Supplementary Note: Sequential mutations in a minibinder modelled against a *Microcystis* serine/threonine protein kinase

The target was a serine/threonine protein kinase from *Microcystis*; the sequence used may be one domain of it.

Target sequence: MREQPIPSNQEEEWLANLVAEKIIQDWEMQDQPEHLKTIQERLLQSPNRTQLLTLYRQILHQEAIQIDNNPYLPELFLSGLVVKRHGKIDVHNRIYQTIFNNDWLERSLF

The starting binder was an 80-residue helical minibinder.

Starting binder sequence: MSEKEKRRLKLASLASKYQSEFLDGFKRTHGKSLKKKEREKKMSKLLKMFDPVFEEIKKQDKELGEELQNSFKKRLEKLR

Computed backbone of the complex, before any changes:
């Protein structure tokens, strides 16, 4: 149990760890958050799973991608995992980056 | 502005951003595809999901934790 004040200049890390501990940890085993399970199902149960996850990895690492004519980008957008921002494709938010990270990708591609 | 007030404002801003991200994720994933009763059930679960986070914040600053919890409830009302 935490009884001490938040360390100075560590508010972001403290809150991120709290959210990870109280909300995100074991999200797959819990009834909540259901939208994360929906996103995961849309990707992992797609006939294009490998192509979607490969494309997502490039986006997660901010590698150059061919936005025009990429046949899997529309499906990745429909999953809810990514968003177009200022002409670039990015992960929708920080929570998704934390959950659908490199470790998750490796488990899911393999 | 005191260091305590700066910390409080920063924590409030960060917590509000997390709330926004979960709400946006919920809207983007479920949108208007759910029946009204099912949507309300899932929204209530989303609110309860943050309760442990609010309780930990209240241990640091009770007024701030209560303000953040009330703000989240108001934002959920807009999604109903």
């Amino acid at each position: 149990m935490r009884e001490q004040p938040i360390p100075s200049n560590q508010e972001e890390e403290w809150l991120a760890n709290l959210v990870a501990e109280k909300i995100i940890q074991d999200w797959e085993m819990q009834d909540q958050p259901e939208h994360l399970k929906t996103i995961q199902e849309r990707l992992l149960q797609s006939p294009n799973r490998t192509q979607l996850l490969t494309l997502y990895r490039q986006i997660l690492h901010q590698e150059a991608i061919q936005i025009d004519n990429n046949p899997y980008l529309p499906e990745l957008f429909l999953s809810g995992l990514v968003v177009k921002r200022h002409g670039k494709i990015d992960v929708h938010n920080r929570i998704y980056q934390t959950i659908f990270n490199n470790d998750w990708l490796e488990r899911s591609l393999f | 502005m005191s260091e305590k007030e700066k910390r409080r404002l920063k924590l409030a801003s960060l917590a509000s951003k997390y709330q926004s991200e979960f709400l946006d994720g919920f809207k983007r994933t479920h949108g208007k595809s759910l029946k009204k009763k099912e949507r309300e059930k899932k929204m209530s679960k989303l609110l309860k999901m943050f309760d442990p986070v609010f309780e930990e914040i209240k241990k640091q600053d009770k007024e701030l934790g209560e303000e953040l919890q009330n703000s989240f409830k108001k934002r959920l009302e807009k999604l109903r």

Every structure and every outcome described here was computed; none was measured. Each mutant was compared with the template, meaning the best design up to that point, and a mutant that came out ahead became the next template.

The modelled site lay mostly on target helices, with contributions from neighboring strands and loops. At one end were the acidic target residues Glu11 and Glu12, close to Trp14 and Leu15. The middle was greasier, with Leu18, Val19, Ile23 and Ile95 beside the basic Lys22 and Arg94. At the other end, target Pro33, Glu34, His35, Thr38 and Arg42 lay near a strand carrying Val83 and Arg85. The binder met this surface with its first two helices. In the starting design, binder Leu11, Tyr18 and Phe22 on helix 1 and Met49, Val53 and Ile57 on helix 2 covered nonpolar parts, while binder Lys10 and Glu21 formed salt bridges with target Glu11 and Arg94.

1. The first mutant carried E3K/L14Y/A15M, all on binder helix 1, and was a far better predicted binder than the starting design. Leu14 had packed against target Glu11 and Glu12, and Tyr14 covered the same pair. Ala15 had only grazed target Leu15, whereas Met15 packed against it. Residue 3 had no steady contact in either form. Elsewhere, binder His30 gained a hydrogen bond to target His35, and binder Lys42 exchanged its salt bridge with target Glu34 for a hydrogen bond to the backbone of Pro33. The larger Met15 side chain probably helped cover Leu15, but the three mutations were not separated. This mutant became the template.

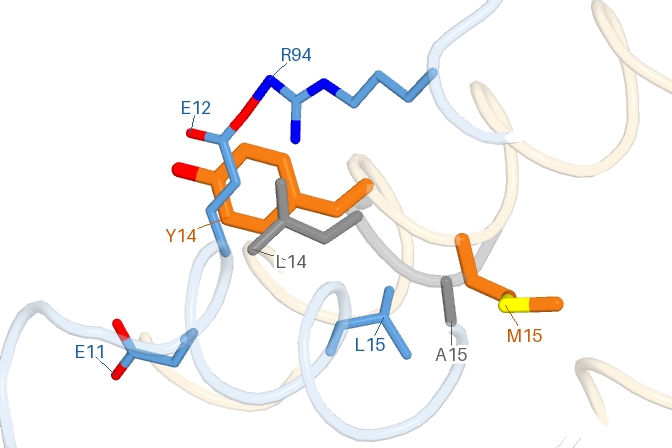
Close-up of L14Y and A15M, with the old side chains gray, the new ones orange and target residues Glu11, Glu12, Leu15 and Arg94 blue. In every panel, a dashed line is a polar contact in that particular model; the discussion ignores those that don't recur across predictions.

2. K42R/L46Q changed two helix 2 positions, and the modelled interface deteriorated severely. In the template, Lys42 hydrogen-bonded to the backbone of target Pro33 and Leu46 packed on the same proline. The mutant complex was not predicted with enough confidence to read its new contacts. Since K42R kept the positive charge, placing polar Gln46 against a nonpolar proline may have been the costlier step, though the pair was tested only together. The template was retained.

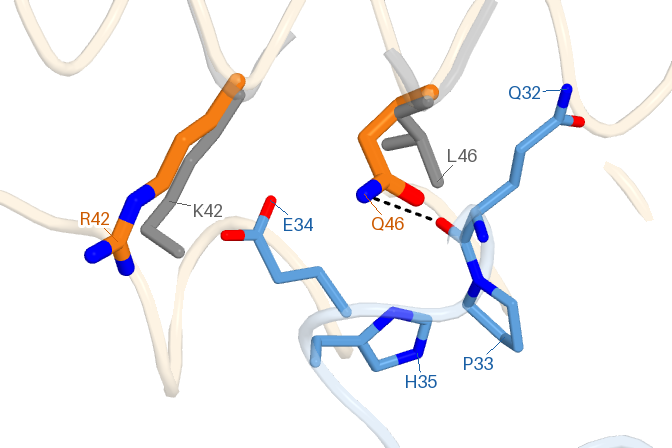
Close-up of K42R and L46Q, with target residues Gln32, Pro33, Glu34 and His35.

3. F26N/P52D altered one residue on each of the two contacting helices and was predicted to destabilize the complex strongly. Phe26 had packed on target His35, and Pro52 on target Lys22. No reliable arrangement emerged for either replacement. Asparagine is smaller than phenylalanine and not aromatic, so lost packing at His35 is a plausible cause, but the share due to P52D is unknown. The template did not change.

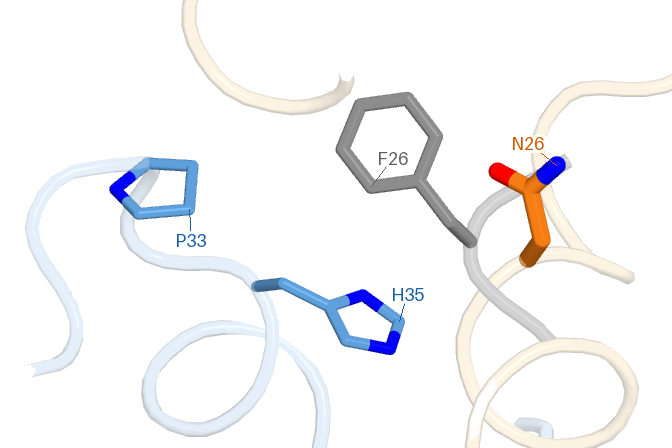
Close-up of F26N, with the variant laid onto the earlier design's pose and target residues Pro33 and His35 shown.

4. E21G/H30Y, both on helix 1, came out behind the template in the prediction. Glu21 had packed on target Asn93; Gly21 had no side chain to do so and was left with a hydrogen bond from its own backbone to that residue. His30 had hydrogen-bonded to His35 and packed on His35 and Thr38. Tyr30 still packed on His35 and bonded to the backbone of Glu34 and His35, but lost Thr38. Binder Lys42 and Lys45 even gained salt bridges with target Glu34, so the loss of side-chain contacts at positions 21 and 30 is only a tentative explanation. The template stood.

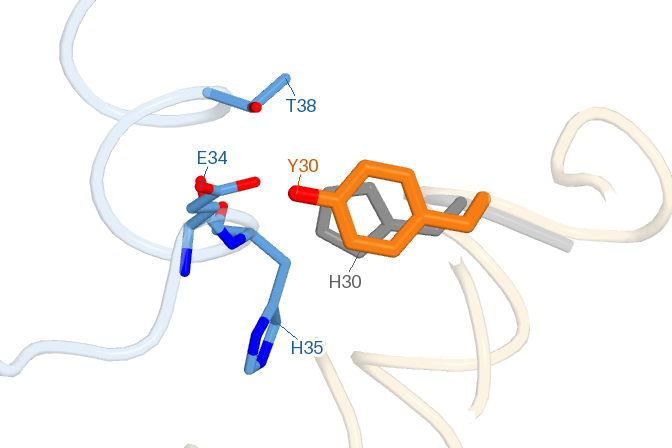
Close-up of H30Y, with target residues Glu34, His35 and Thr38.

5. K10R/R28Y made a poorer predicted binder. Arg10 kept the packing and salt bridge that Lys10 had formed with target Glu11, but not its hydrogen bond to Asn9. Arg28 had hydrogen-bonded to the backbone of target Phe77 and Val82 and packed on His92; Tyr28 kept only the Phe77 bond and packed instead on Phe77 and Gly80. Binder Asp24 also lost its contacts with His92. Replacing a charged, strongly hydrogen-bonding side chain with tyrosine probably weakened the polar network here, although K10R may have contributed. The mutant was not carried forward.

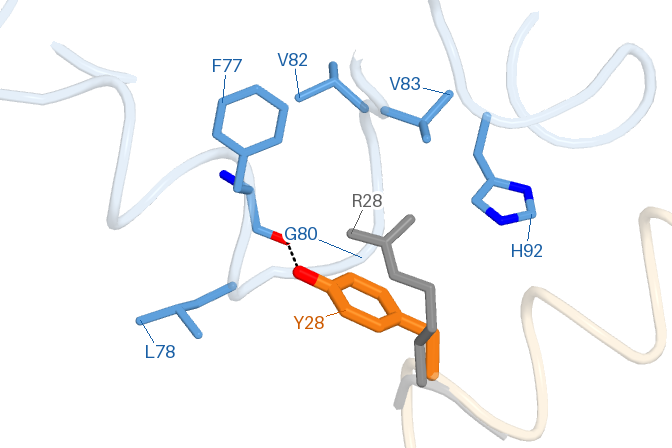
Close-up of R28Y, with target residues Phe77, Leu78, Gly80, Val82, Val83 and His92.

6. In K3E/H30Q, the modelled interface deteriorated. Residue 3 had no steady target contact before or after, so K3E has no visible explanation in the contacts. His30, by contrast, lost its hydrogen bond to target His35 and its packing on His35 and Thr38, and Gln30 put nothing steady in their place. The loss of an aromatic ring from this spot fits the result, but the pair was not separated. The template was kept.

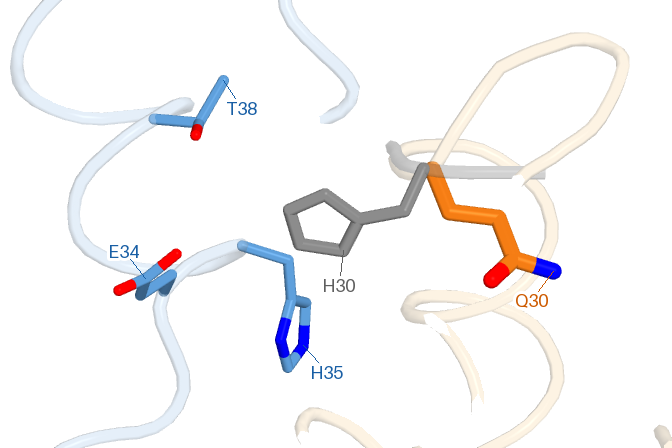
Close-up of H30Q, with target residues Glu34, His35 and Thr38.

7. K42E/L46I returned to two helix 2 positions and was predicted to stabilize the complex. Lys42 had reached the backbone of target Pro33; Glu42 instead hydrogen-bonded to His35 and formed a salt bridge with Arg42. Residue 46 moved its packing from Pro33 to His35 while remaining nonpolar. Binder Asp24 also gained a salt bridge with target Arg85, and binder Phe22 shifted from His35 and Leu36 toward Asn93. A negative charge facing Arg42 is a sensible contributor, but L46I came with it. This mutant became the template.

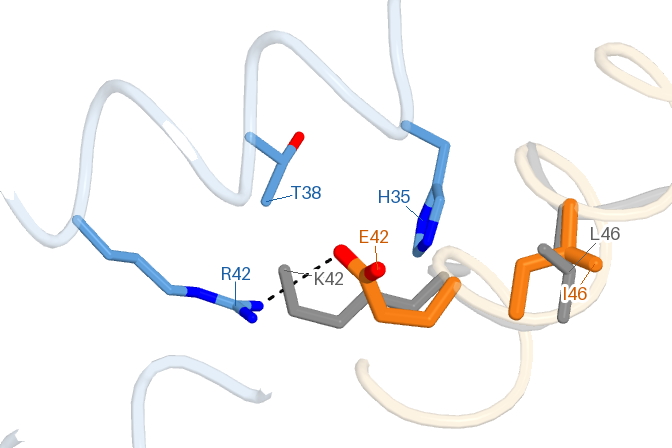
Close-up of K42E and L46I, with the old binder laid onto the new pose and target residues His35, Thr38 and Arg42 shown.

8. L11E/Y14L/Y18W, a set of helix 1 mutations, fell far behind the template in the prediction. Leu11 had packed on target Ile6, Glu11 and Trp14, and the binder's new Glu11 kept only Trp14. Leu14 covered the same two target glutamates as Tyr14, and Trp18 preserved the contacts of Tyr18 while adding Ala16. The likeliest weak point was therefore L11E, which put a negative charge in a greasy contact near an acidic target residue, though no variant isolated it. The template remained in place.

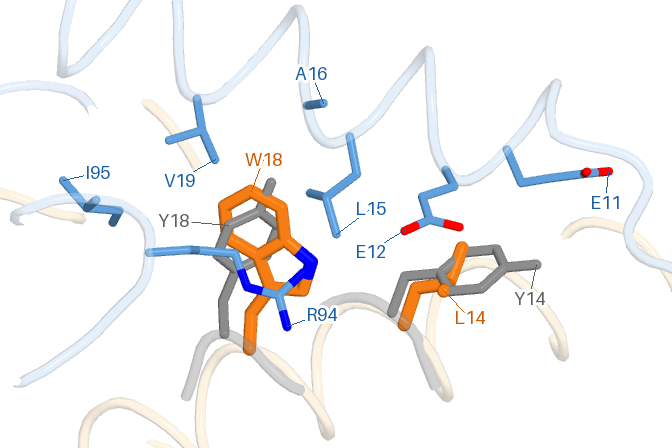
Close-up of Y18W and Y14L, with target residues Glu11, Glu12, Leu15, Ala16, Val19, Arg94 and Ile95.

9. Y14F/E42N was a poorer predicted binder than the template. Phe14 packed on target Glu11 and Glu12 just as Tyr14 had. Glu42 had bonded to His35 and formed a salt bridge with Arg42; the neutral Asn42 instead packed on Pro33 and Glu34 and bonded to the backbone of Glu34. Losing the charge opposite Arg42 is a reasonable explanation, but the missing tyrosine hydroxyl could also have mattered. Neither mutation was adopted.

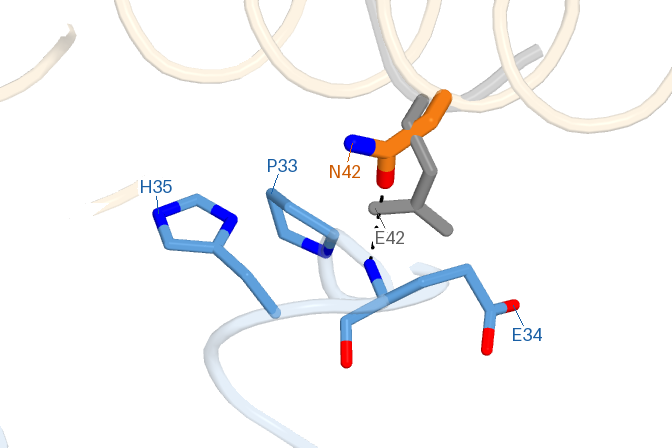
Close-up of E42N, with the old binder laid onto the new pose and target residues Pro33, Glu34 and His35 shown.

10. With E21K/K48M/E56D, the modelled interface became worse. Glu21 had packed on target Asn93 and Arg94 and formed a salt bridge with Arg94; Lys21 kept Asn93 but brought its positive charge near Arg85. Residue 48 shifted its packing from Gln32 to Pro33. Asp56 retained the salt bridge with Lys22 but, being shorter than Glu56, no longer packed on it. The reversed charge at position 21 offers the clearest chemical objection, without excluding the other two. The template was unchanged.

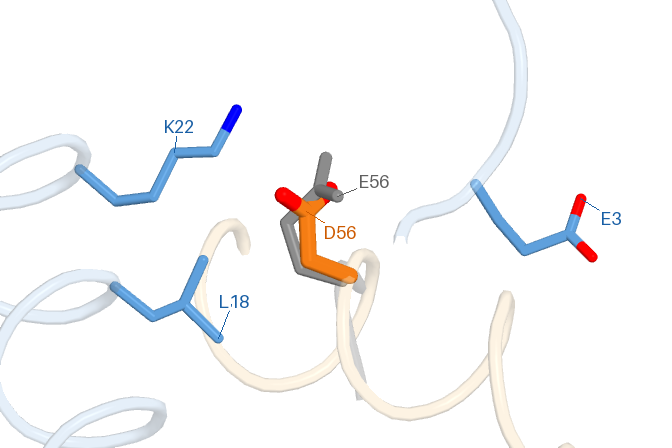
Close-up of E56D, with target residues Glu3, Leu18 and Lys22.

11. K45I/I57L, on helix 2, was predicted to destabilize the complex. Lys45 had packed on target Glu34 and His35 and hydrogen-bonded to Thr38, while Ile45 kept only the His35 packing. Leu57 still packed on Trp14, as Ile57 had. Binder Glu42 also lost its salt bridge with Arg42. Isoleucine cannot supply the polar contacts of lysine, which may explain the decline, though I57L was never tested alone. The earlier template continued.

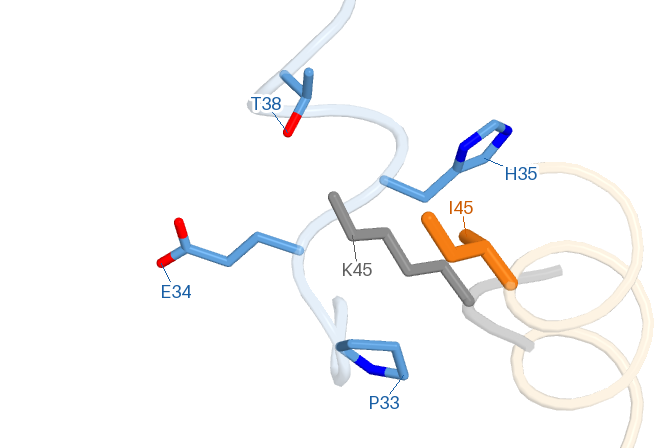
Close-up of K45I, with target residues Pro33, Glu34, His35 and Thr38.

12. K17S/E21G/E77D came out behind in the prediction. Residue 17 had only a marginal contact with target Arg94 in both forms, and residue 77, on helix 3, touched nothing steadily. Gly21 lost the packing and salt bridge that Glu21 had made with Arg94, leaving a backbone hydrogen bond to Asn93. Binder Arg28 also lost contacts with Val83 and Lys84. The missing negative charge at position 21 is the most visible change, but it was not isolated. The template carried on.

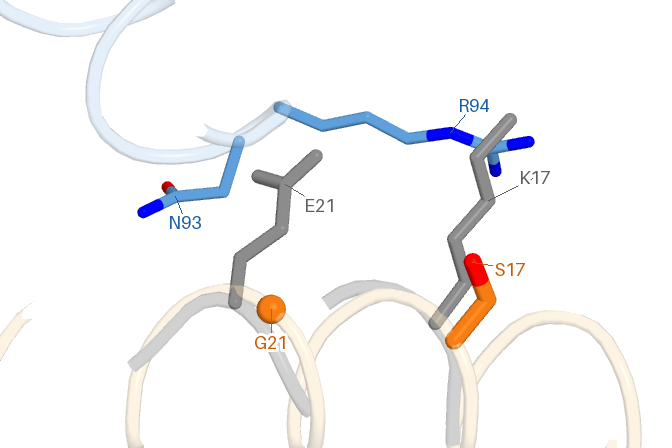
Close-up of E21G and K17S, with the old binder laid onto the new pose and target residues Asn93 and Arg94 shown.

13. G25Q/E42D gave a poorer predicted binder, even though Gln25 gained contacts. Gly25 had offered only a backbone hydrogen bond to target His92; Gln25 kept it, packed on His92 and bonded to Tyr96 and the backbone of Gly80. Asp42 retained the salt bridge with Arg42 but lost the bond to His35, perhaps because its side chain is shorter. Binder Phe26, Thr29 and Phe50 each lost a contact as well. How much each mutation contributed is unresolved, and the template stayed.

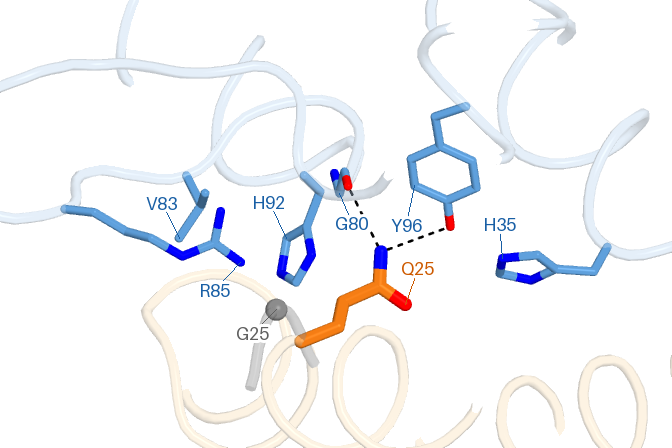
Close-up of G25Q, with target residues His35, Gly80, Val83, Arg85, His92 and Tyr96.

14. L11A/D24Y/F50K was predicted to destabilize the complex by a large margin. Leu11 had packed on target Ile6, Glu11 and Trp14, Asp24 had formed a salt bridge with Arg85, and Phe50 had packed on Ile23 and Ile95. The mutant's predicted complex was too uncertain for its contacts to be interpreted. Together the mutations removed nonpolar bulk at two greasy contacts and a negative charge beside an arginine, any of which could have been harmful. The template was not replaced.

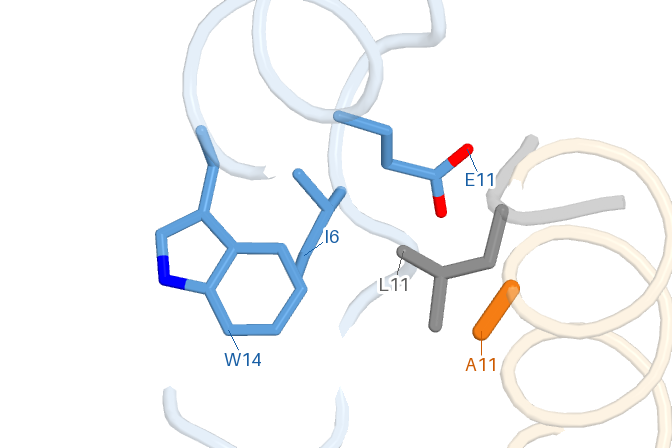
Close-up of L11A, with target residues Ile6, Glu11 and Trp14.

15. For R28M/E42D, the modelled interface again deteriorated. Arg28 had packed on target Val83 and Arg85 and bonded to the backbone of Lys84; Met28 packed only on His92. Asp42 still bonded to His35 but lost the salt bridge with Arg42, while the whole pose shifted and binder Asp24 lost its salt bridge with Arg85. Methionine's lack of charge and hydrogen-bonding groups may have contributed, but the shift makes the causes hard to separate. The template was retained.

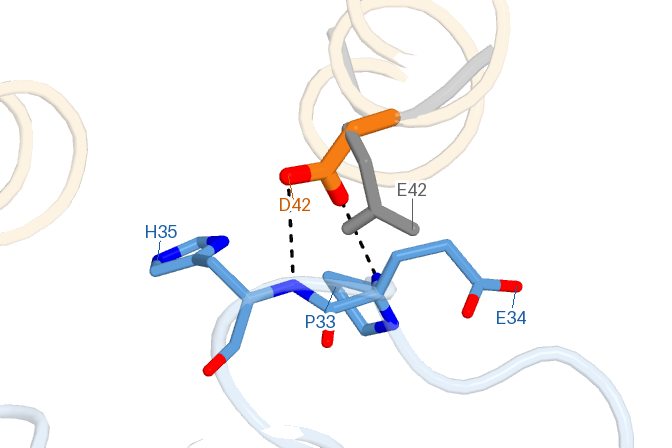
Close-up of E42D, with the old binder laid onto the new pose and target residues Pro33, Glu34 and His35 shown.

16. Q19T/L23I, both on helix 1, was a better predicted binder than the template. Neither position had a steady target contact before or after mutation. Elsewhere, binder Lys17 gained a salt bridge with target Glu12, while binder Lys59 lost its contacts with Glu3. These changes do not clearly explain the gain. The mutant was adopted.

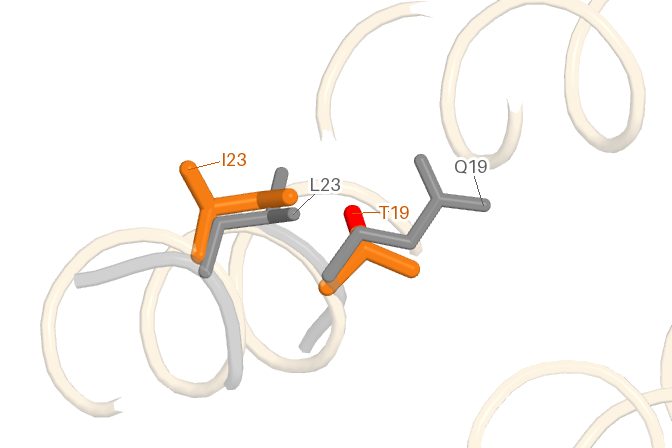
Close-up of Q19T and L23I, with no target residue close enough to be drawn.

The last mutant was thus the best design overall, and a far better predicted binder than the starting one. It carried E3K/L14Y/A15M/Q19T/L23I/K42E/L46I.

Final binder sequence: MSKKEKRRLKLASYMSKYTSEFIDGFKRTHGKSLKKKEREKEMSKILKMFDPVFEEIKKQDKELGEELQNSFKKRLEKLR

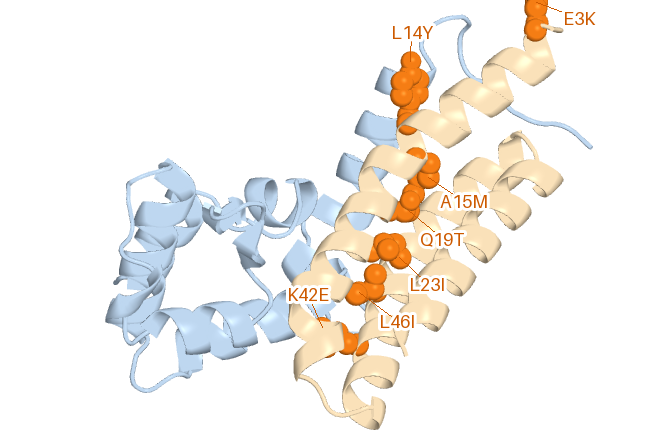
The whole final complex, with the target pale blue, the binder pale orange and the side chains that differ from the start shown as orange spheres.

Taken together, the predictions favored a binder that matched a greasy central strip and the charges around it. Position 11 called for a nonpolar side chain of leucine's size against target Ile6 and Trp14; both sets containing a glutamate or alanine there fell far behind. Tyr14, Met15 and Tyr18 covered the neighboring helix, with Lys10 suited to target Glu11. On helix 2, Met49, Phe50, Val53 and Ile57 supplied nonpolar contacts, and position 46 appeared to want a nonpolar residue rather than glutamine.

Charge mattered at the edges. The predictions favored glutamate at position 21, near target Arg94, over glycine or lysine, and glutamate at position 42, near His35 and Arg42, over lysine, asparagine or aspartate. Arg28 and Lys45 appeared worth keeping for their polar contacts, and His30 was favored over tyrosine or glutamine in the earlier template. The main things to avoid were polar or shortened residues in the greasy strip and positive charge facing the target's arginines. Because every mutant combined mutations, these remain predicted tendencies rather than isolated effects, and the gain with Q19T/L23I shows that visible contacts do not account for everything.